Q: The target is an archaeal HTH bat-type domain-containing protein: MREITLFWKRQRLALNRVNLVAEVFEKCVFLGYLERTPTVVLAFMRGICKPGKTPFDMDESDDYEITEILSEPSGNDPAWMFVINIKHPLTLLSAKIGKLTVKPGSCLNDEGLFYIIRGSPLSIKIVTTAARMMLKPDRISATTISQTDFRGNQILSEKRMDVLRIAYSEGWYNTPRDITLGELANKIGLGRSTVSEHLIKSEAKIIQYFLEGDPTLFGEEMNGK

The starting design is a 63-residue minibinder: SMTPREADQERILRILHRLMRNLGRETGVEAAAVERKFEALARRFRAGEATVSDVADRFSAFD

Structure prediction before any mutation:
Amino acid sequence: MREITLFWKRQRLALNRVNLVAEVFEKCVFLGYLERTPTVVLAFMRGICKPGKTPFDMDESDDYEITEILSEPSGNDPAWMFVINIKHPLTLLSAKIGKLTVKPGSCLNDEGLFYIIRGSPLSIKIVTTAARMMLKPDRISATTISQTDFRGNQILSEKRMDVLRIAYSEGWYNTPRDITLGELANKIGLGRSTVSEHLIKSEAKIIQYFLEGDPTLFGEEMNGK
Amino acid sequence: SMTPREADQERILRILHRLMRNLGRETGVEAAAVERKFEALARRFRAGEATVSDVADRFSAFD
Repeated sequence: MREITLFWKRQRLALNRVNLVAEVFEKCVFLGYLERTPTVVLAFMRGICKPGKTPFDMDESDDYEITEILSEPSGNDPAWMFVINIKHPLTLLSAKIGKLTVKPGSCLNDEGLFYIIRGSPLSIKIVTTAARMMLKPDRISATTISQTDFRGNQILSEKRMDVLRIAYSEGWYNTPRDITLGELANKIGLGRSTVSEHLIKSEAKIIQYFLEGDPTLFGEEMNGK
Repeated sequence: SMTPREADQERILRILHRLMRNLGRETGVEAAAVERKFEALARRFRAGEATVSDVADRFSAFD
């Protein structure tokens, strides 16, 4: 089992689809899962909200739902204690992969988001590759992963990865999309059909990589019921 | 039947219990040890001697 930390500065989060967390919370700490299946992820959280915000402001996104409040701020404790259903597609896909956990103590603070994961080398490789492709962490710190285990270029070429990053940052994967294919192609400097082909093939490879990372291939059922 | 306060306490304890069991499995703690620890914390919580934060802090690292 290996442990790594993915880190995003607060300003990086403001540019990502997960910016709502940084808009609602000054500080937020993951305390553990109540449920983690391919279809439901319930996370237990402690959070200090920005002025004028409550955890229910997370409901502004279809990706989040507050299901329980266990305690509210008091004179001696400014924090909320709550349960959040995280419906984000990457969270559900990560739960489906298995053999990976988010460590309690993962947190958002003044510096940014510290996402601490533990898992098999393969599960960690899958998640870090997806994170590099989709969310552009500012730092990845590992205690046991060598640089030869970084396989982003083995999944996607540098050119396809660059196209994917631009598409993501310009809102191609937003609903509704924030950019047309023509506009995206102009920004990248390639033809429309070339950009479309790069995106389709990158998507297929990422999906294939996530599905092939199923931990049942390692016989882990014998450990874990 | 329980008072509204007692029902709310039991709802909170049920959620915390589920959290502790999950954390015990993830960290390899023996299930019987988790149950003993939960029962001790639940007694303090019902008696008003511990808050939700106090119980949760026993199982999670905060900076």

Where do they meet?

A: Binder helices 1 and 3 lie across the target's strands, covering its hydrophobic L34, F44 and L70, with its charged E35, R46 and E68 nearby. All structures and binding outcomes here are computed predictions, not laboratory measurements.

Q: Binder E26 grazes target Y33 and T101, while binder S60, A61 and F62 have no stable partners. True or false: E26→R + S60→K + A61→K + F62→W weakens predicted binding.

A: True, greatly, and no reliable pose emerges. Added positive charge or the bulky tryptophan could be responsible, but the contacts do not explain it.

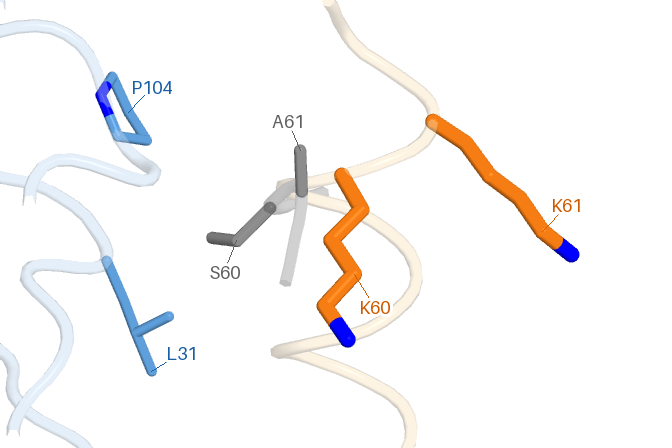
S60→K + A61→K near target L31 and P104, with old side chains gray, new ones orange and target residues blue. In every panel, a dashed line is a polar contact in that particular model; the text counts only contacts that most of the models share.

Q: With only S60→M at that free spot on helix 3, does the mutant hold on as well?

A: Yes, about as well in the prediction. The pose shifts and methionine meets target L31 and P104, apparently to little benefit. The start remains the running best.

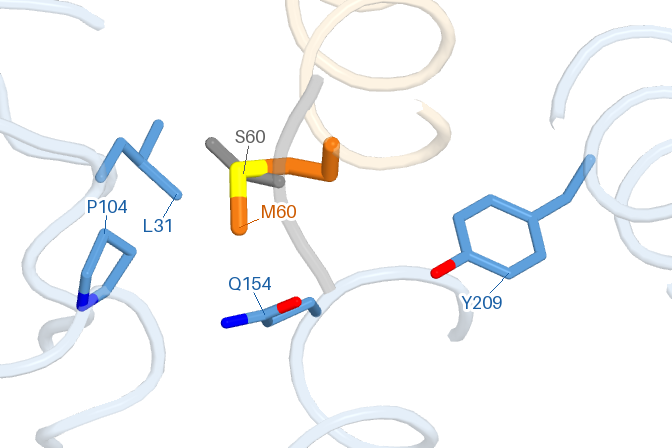
S60→M with target L31, P104, Q154 and Y209.

Q: Binder R11 pairs with target E68 and hydrogen-bonds to the I69 backbone. Binder I15 touches target L34, E68 and L70, binder S53 bonds to target R46 and D77, and binder D63 is free. How does R11→M + I15→Q + S53→N + D63→M compare with the running best?

A: Its predicted affinity falls far short, with no dependable pose. Losing a salt bridge while putting a polar group against leucines is a plausible cause, though no single change can be blamed.

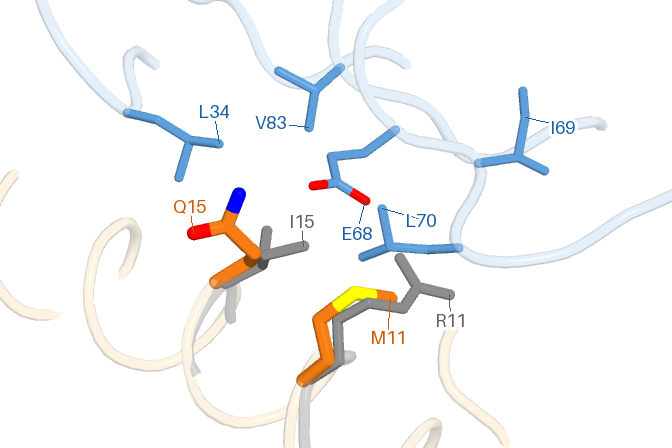
R11→M + I15→Q with target L34, E68, I69 and L70.

Q: On helix 1, R18 lies against target L34, bonds to its backbone and pairs with target E35. After R18→Y, is binding more or less avid?

A: Far less avid, the prediction suggests, and the binder's placement becomes uncertain. Tyrosine lacks the charge to pair with E35 and probably cannot reproduce arginine's backbone bond.

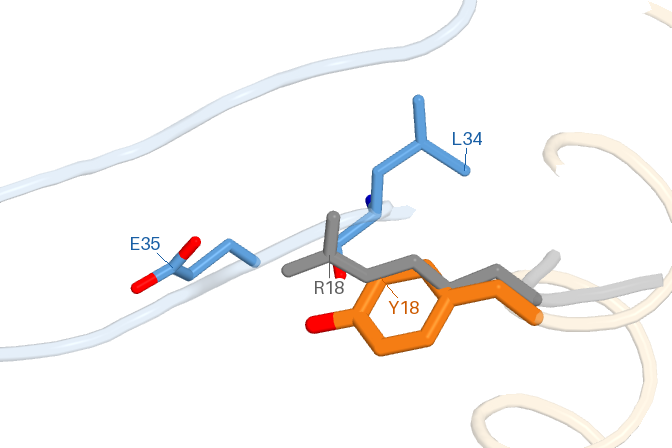
R18→Y beside target L34 and E35.

Q: Binder S1 and A50 in loops, T27 on helix 1 and S60 all lack lasting target contacts. True or false: S1→M + T27→N + A50→L + S60→F weakens predicted binding.

A: False, it is predicted to strengthen, and this mutant becomes the running best. The pose shifts, and of the new residues only F60 engages the target, at L31. That hydrophobic contact may help, but the gain belongs to the changes together.

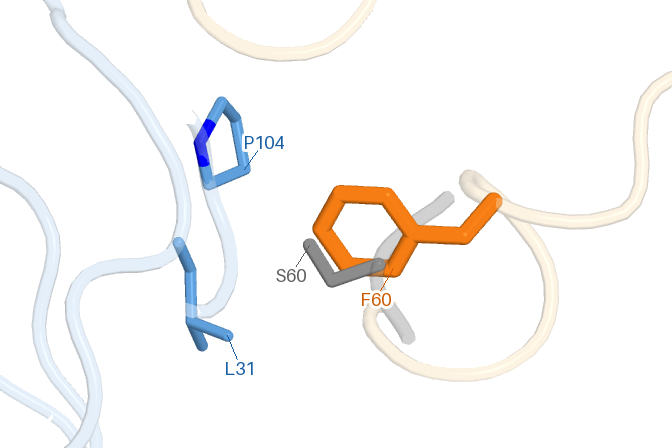
S60→F near target L31 and P104.

Q: N22 on helix 1 hydrogen-bonds to the backbone of target Y33 and L34. Does the N22→L mutant hold on as well?

A: No, its modelled hold is much poorer. Leucine touches target L34 in a shifted pose, but its side chain cannot hydrogen-bond and probably suits this polar stretch of backbone badly.

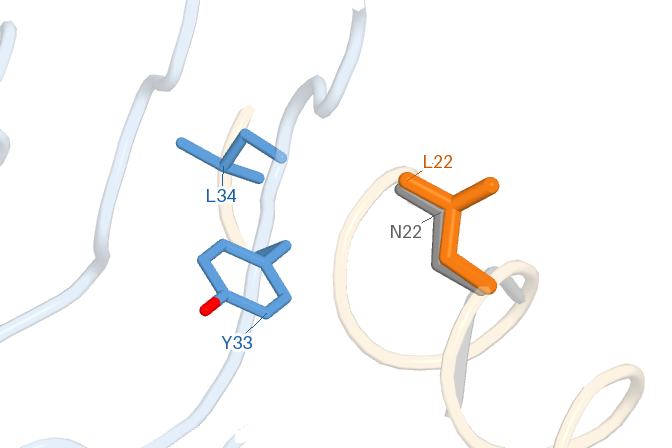
N22→L beside target Y33 and L34.

Q: Binder R11 and I15 still sit around target E68, binder S53 bonds to target R46, and binder R58 is free. How does R11→F + I15→F + S53→E + R58→E compare with the running best?

A: It falls far below in computed affinity and has no trustworthy pose. Phenylalanine cannot replace the salt bridge to target E68, and the rings may crowd each other, though the glutamates could also contribute.

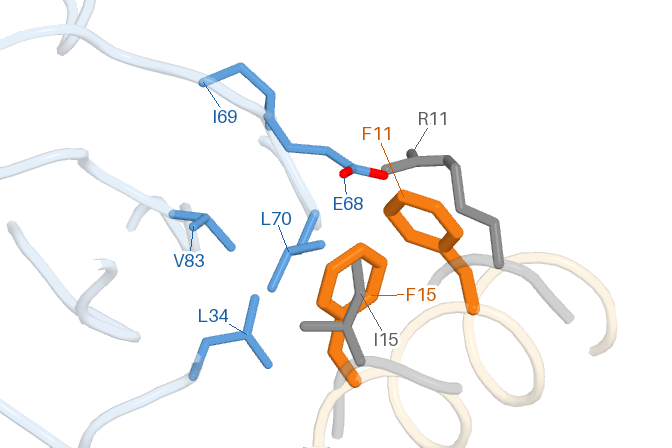
R11→F + I15→F with target L34, E68, I69 and L70.

Q: Binder L19 rests on target G32 and F44, and binder L23 skims target L31, G32 and P104. On helix 3, V52 covers target L70, S71 and M81, while F60 meets target L31. After L19→I + L23→V + V52→K + F60→S, is binding more or less avid?

A: Much less avid, as modelled. I19 keeps leucine's partners and adds target L34, but K52 retains only target M81, and V23 and S60 make glancing contact. In the shifted pose, binder I15 trades target E68 for F44, binder L16 leaves target L70, and binder R18 loses its salt bridge. A charge at the largely hydrophobic site of V52 is one suspect.

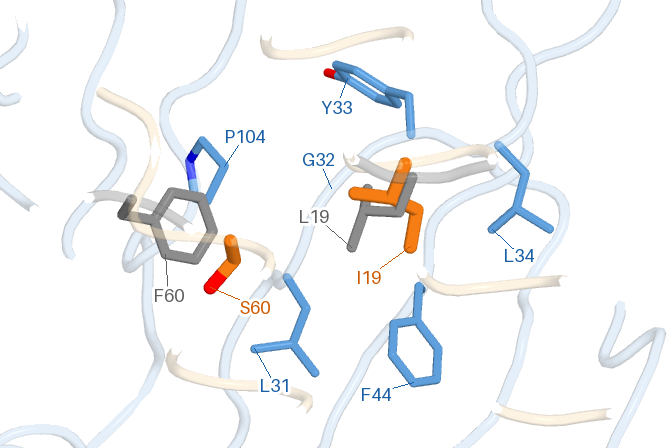
L19→I + F60→S with target L31, G32, L34, F44 and P104.

Q: A40, on binder helix 2, has no regular target partner. True or false: A40→E weakens predicted binding.

A: False; predicted binding barely moves. Although the pose shifts, glutamate finds no partner either, which probably explains the indifference. The change is not kept.

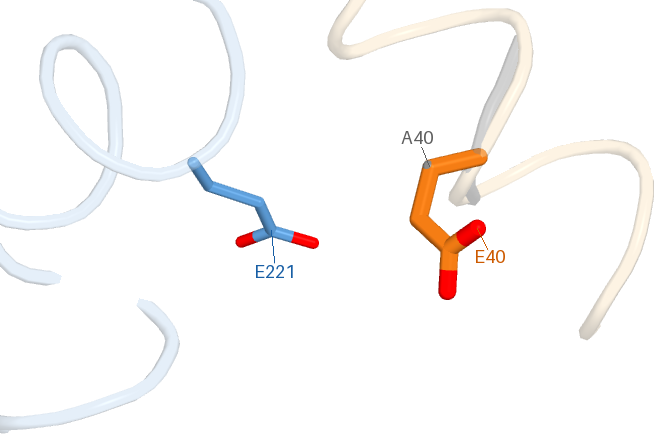
A40→E with target E221.

Q: Binder L16 sits on target F44 and L70, binder R18 on target L34 and E35, binder L19 on target G32 and F44, and binder S53 on target R46. Does L16→V + R18→M + L19→A + S53→E hold on as well?

A: No, it is expected to hold far less well, and no convincing pose appears. Smaller side chains likely leave target F44 uncovered, and methionine cannot pair with target E35, but these effects are not separated.

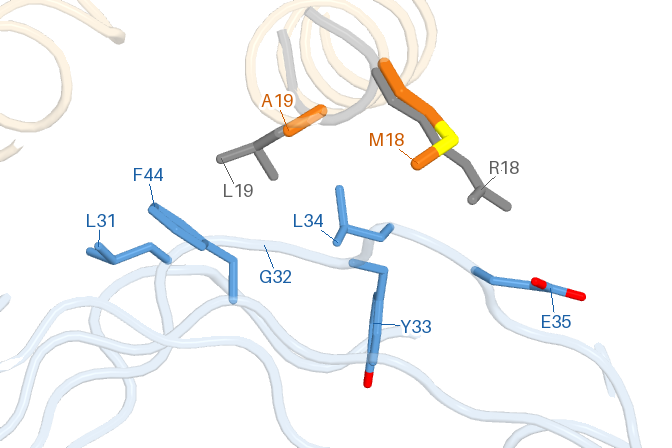
R18→M + L19→A with target G32, L34, E35 and F44.

Q: Binder F60 leans on target L31. How does F60→R compare with the running best?

A: It matches closely in predicted affinity, so F60 stays. The pose shifts and arginine makes no persistent contact, which suggests the ring is dispensable and cautions against crediting it alone for the earlier gain.

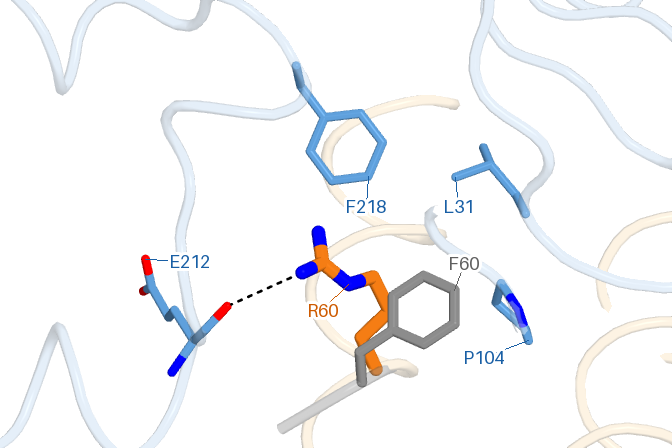
F60→R with target L31, P104, E212 and F218.

Q: Binder R11 and R18 pair with target E68 and E35, binder L23 brushes target L31, G32 and P104, and binder R58 is free. After R11→M + R18→G + L23→I + R58→L, is binding more or less avid?

A: Far less avid in the prediction, with no credible pose. Neither methionine nor glycine can form those salt bridges, and glycine may also loosen helix 1, though each change's share is unknown.

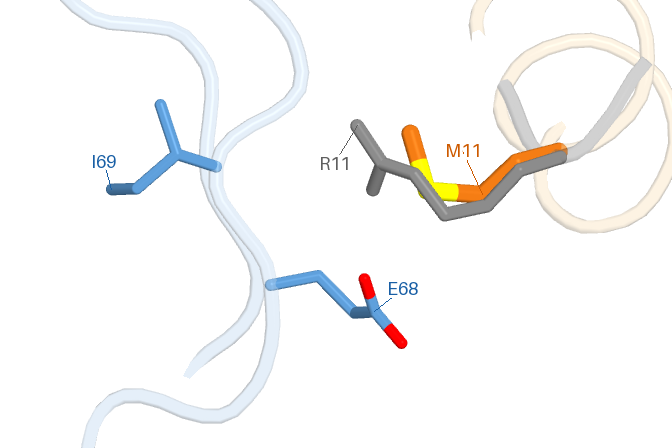
R11→M beside target E68 and I69.

Q: D57 on binder helix 3 forms a salt bridge with target R46. True or false: D57→Q weakens predicted binding.

A: False; computed binding is about the same, and D57 stays. Glutamine meets target F218 in a shifted pose, and binder S53 also lets go of target R46. Bonds to that arginine seem optional.

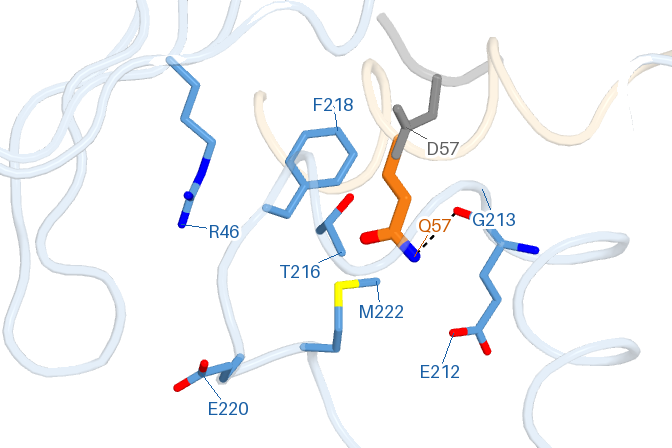
D57→Q with target R46 and F218.

Q: L19 on binder helix 1 lies over target G32 and F44. Does the L19→W mutant hold on as well?

A: Yes, and it is predicted to hold better, making it the running best. Tryptophan keeps both partners, presses against target L31 and hydrogen-bonds to its backbone. Target G32 has no side chain, which probably leaves room for the broad ring. As the pose shifts, binder L23 gains target P104, binder A56 gains target F44 and binder D57 gains target F150, while binder S53 and D57 release target R46.

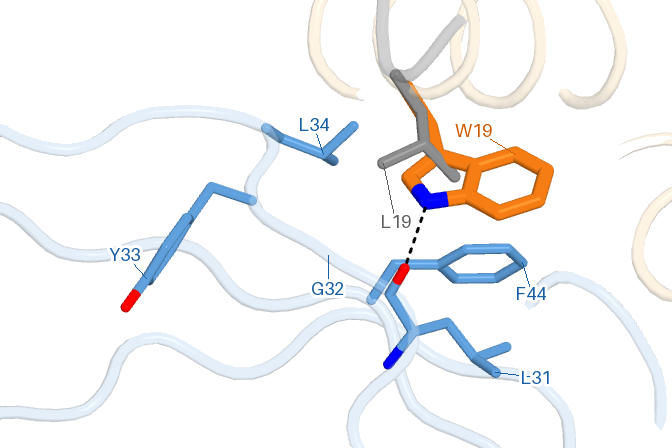
L19→W with target L31, G32 and F44.

Q: With binder W19 now on target L31, G32 and F44, how does W19→M compare with the running best?

A: It falls short in predicted affinity, so W19 stays. Methionine touches target G32, Y33, L34 and F44 but loses L31 and its backbone bond. The pose shifts, binder L23 and A56 leave target P104 and F44, and binder S53 swaps target D77 for R46. A flexible chain seems a poor substitute for a flat ring that can donate a hydrogen bond.

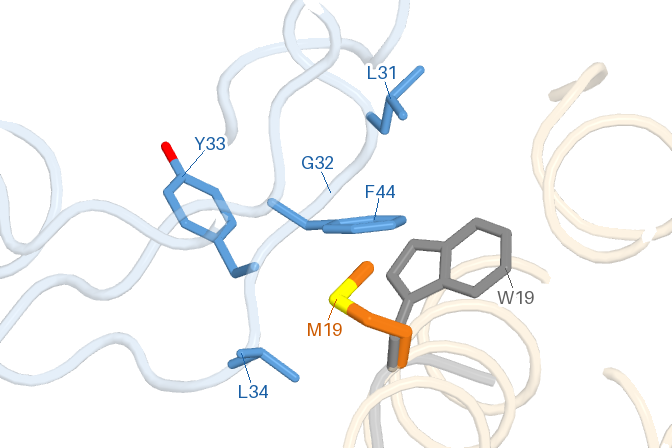
W19→M with target L31, G32, Y33, L34 and F44.

Q: Binder I15 touches target L34, E68 and L70, and binder N22 bonds to the backbone of target Y33 and L34. Binder S53 meets target D77 and M81, and binder F60 covers target L31, P104 and F150. After I15→L + N22→E + S53→R + F60→L, is binding more or less avid?

A: Apparently neither; modelled binding looks unchanged, and the changes are not kept. L15 retains isoleucine's partners, E22 rests on target Y33, and L60 keeps only target F150. R53 pairs with target D77 and touches M81, but also lies against the target's like-charged R46. In the shifted pose, binder W19 adds target L34 and binder R18 loses its backbone bond. Gains and losses may cancel.

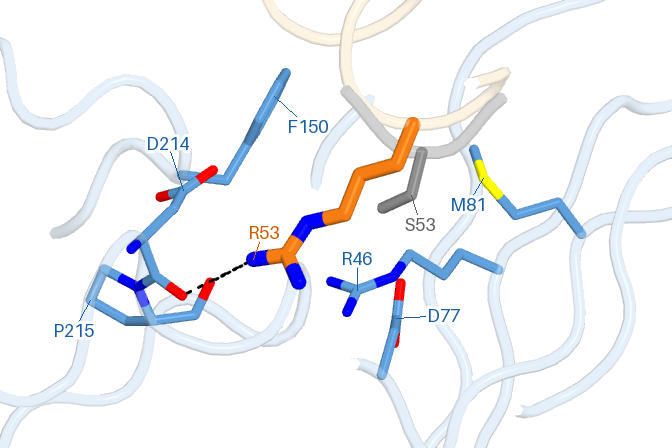
S53→R with target R46, D77, M81 and F150.

Q: Which design is best overall?

A: The one carrying S1→M + L19→W + T27→N + A50→L + S60→F. It is predicted to bind far better than the start, with a confidently modelled interface.

Its sequence is: MMTPREADQERILRILHRWMRNLGRENGVEAAAVERKFEALARRFRAGELTVSDVADRFFAFD

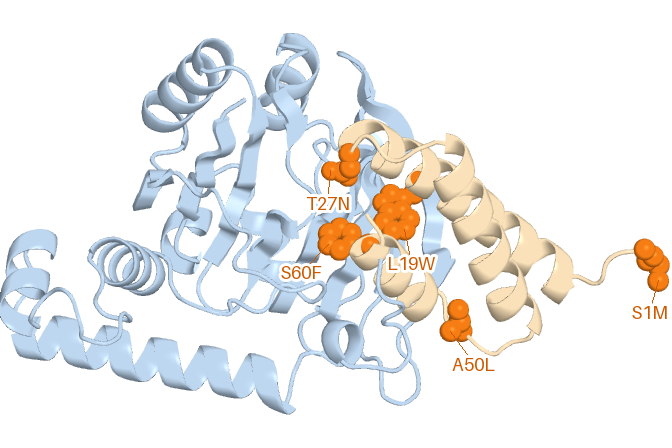
The final complex, with the target pale blue, the binder pale orange and the side chains that differ from the start as orange spheres.

Q: What does this target want from a binder?

A: The predictions favor hydrophobic cover for the target's strands, supplied by binder I12, I15, L16, V52 and A56 around target L34, F44 and L70. At binder position 19 they prefer tryptophan to leucine or methionine, probably because it spans target G32 and bonds to the L31 backbone. They also favor arginine at binder position 18 for target E35, a polar residue at 22 beside the target's backbone and, judging only from combined changes, arginine at 11 for target E68. Binder positions 40, 57 and 60 are more forgiving.

They argue against tyrosine at 18 and leucine at 22, each very costly alone. Less certainly, since these come with other changes, they disfavor glutamine or phenylalanine at 15, smaller side chains at 16 and 19, lysine at 52 and glutamate at 53.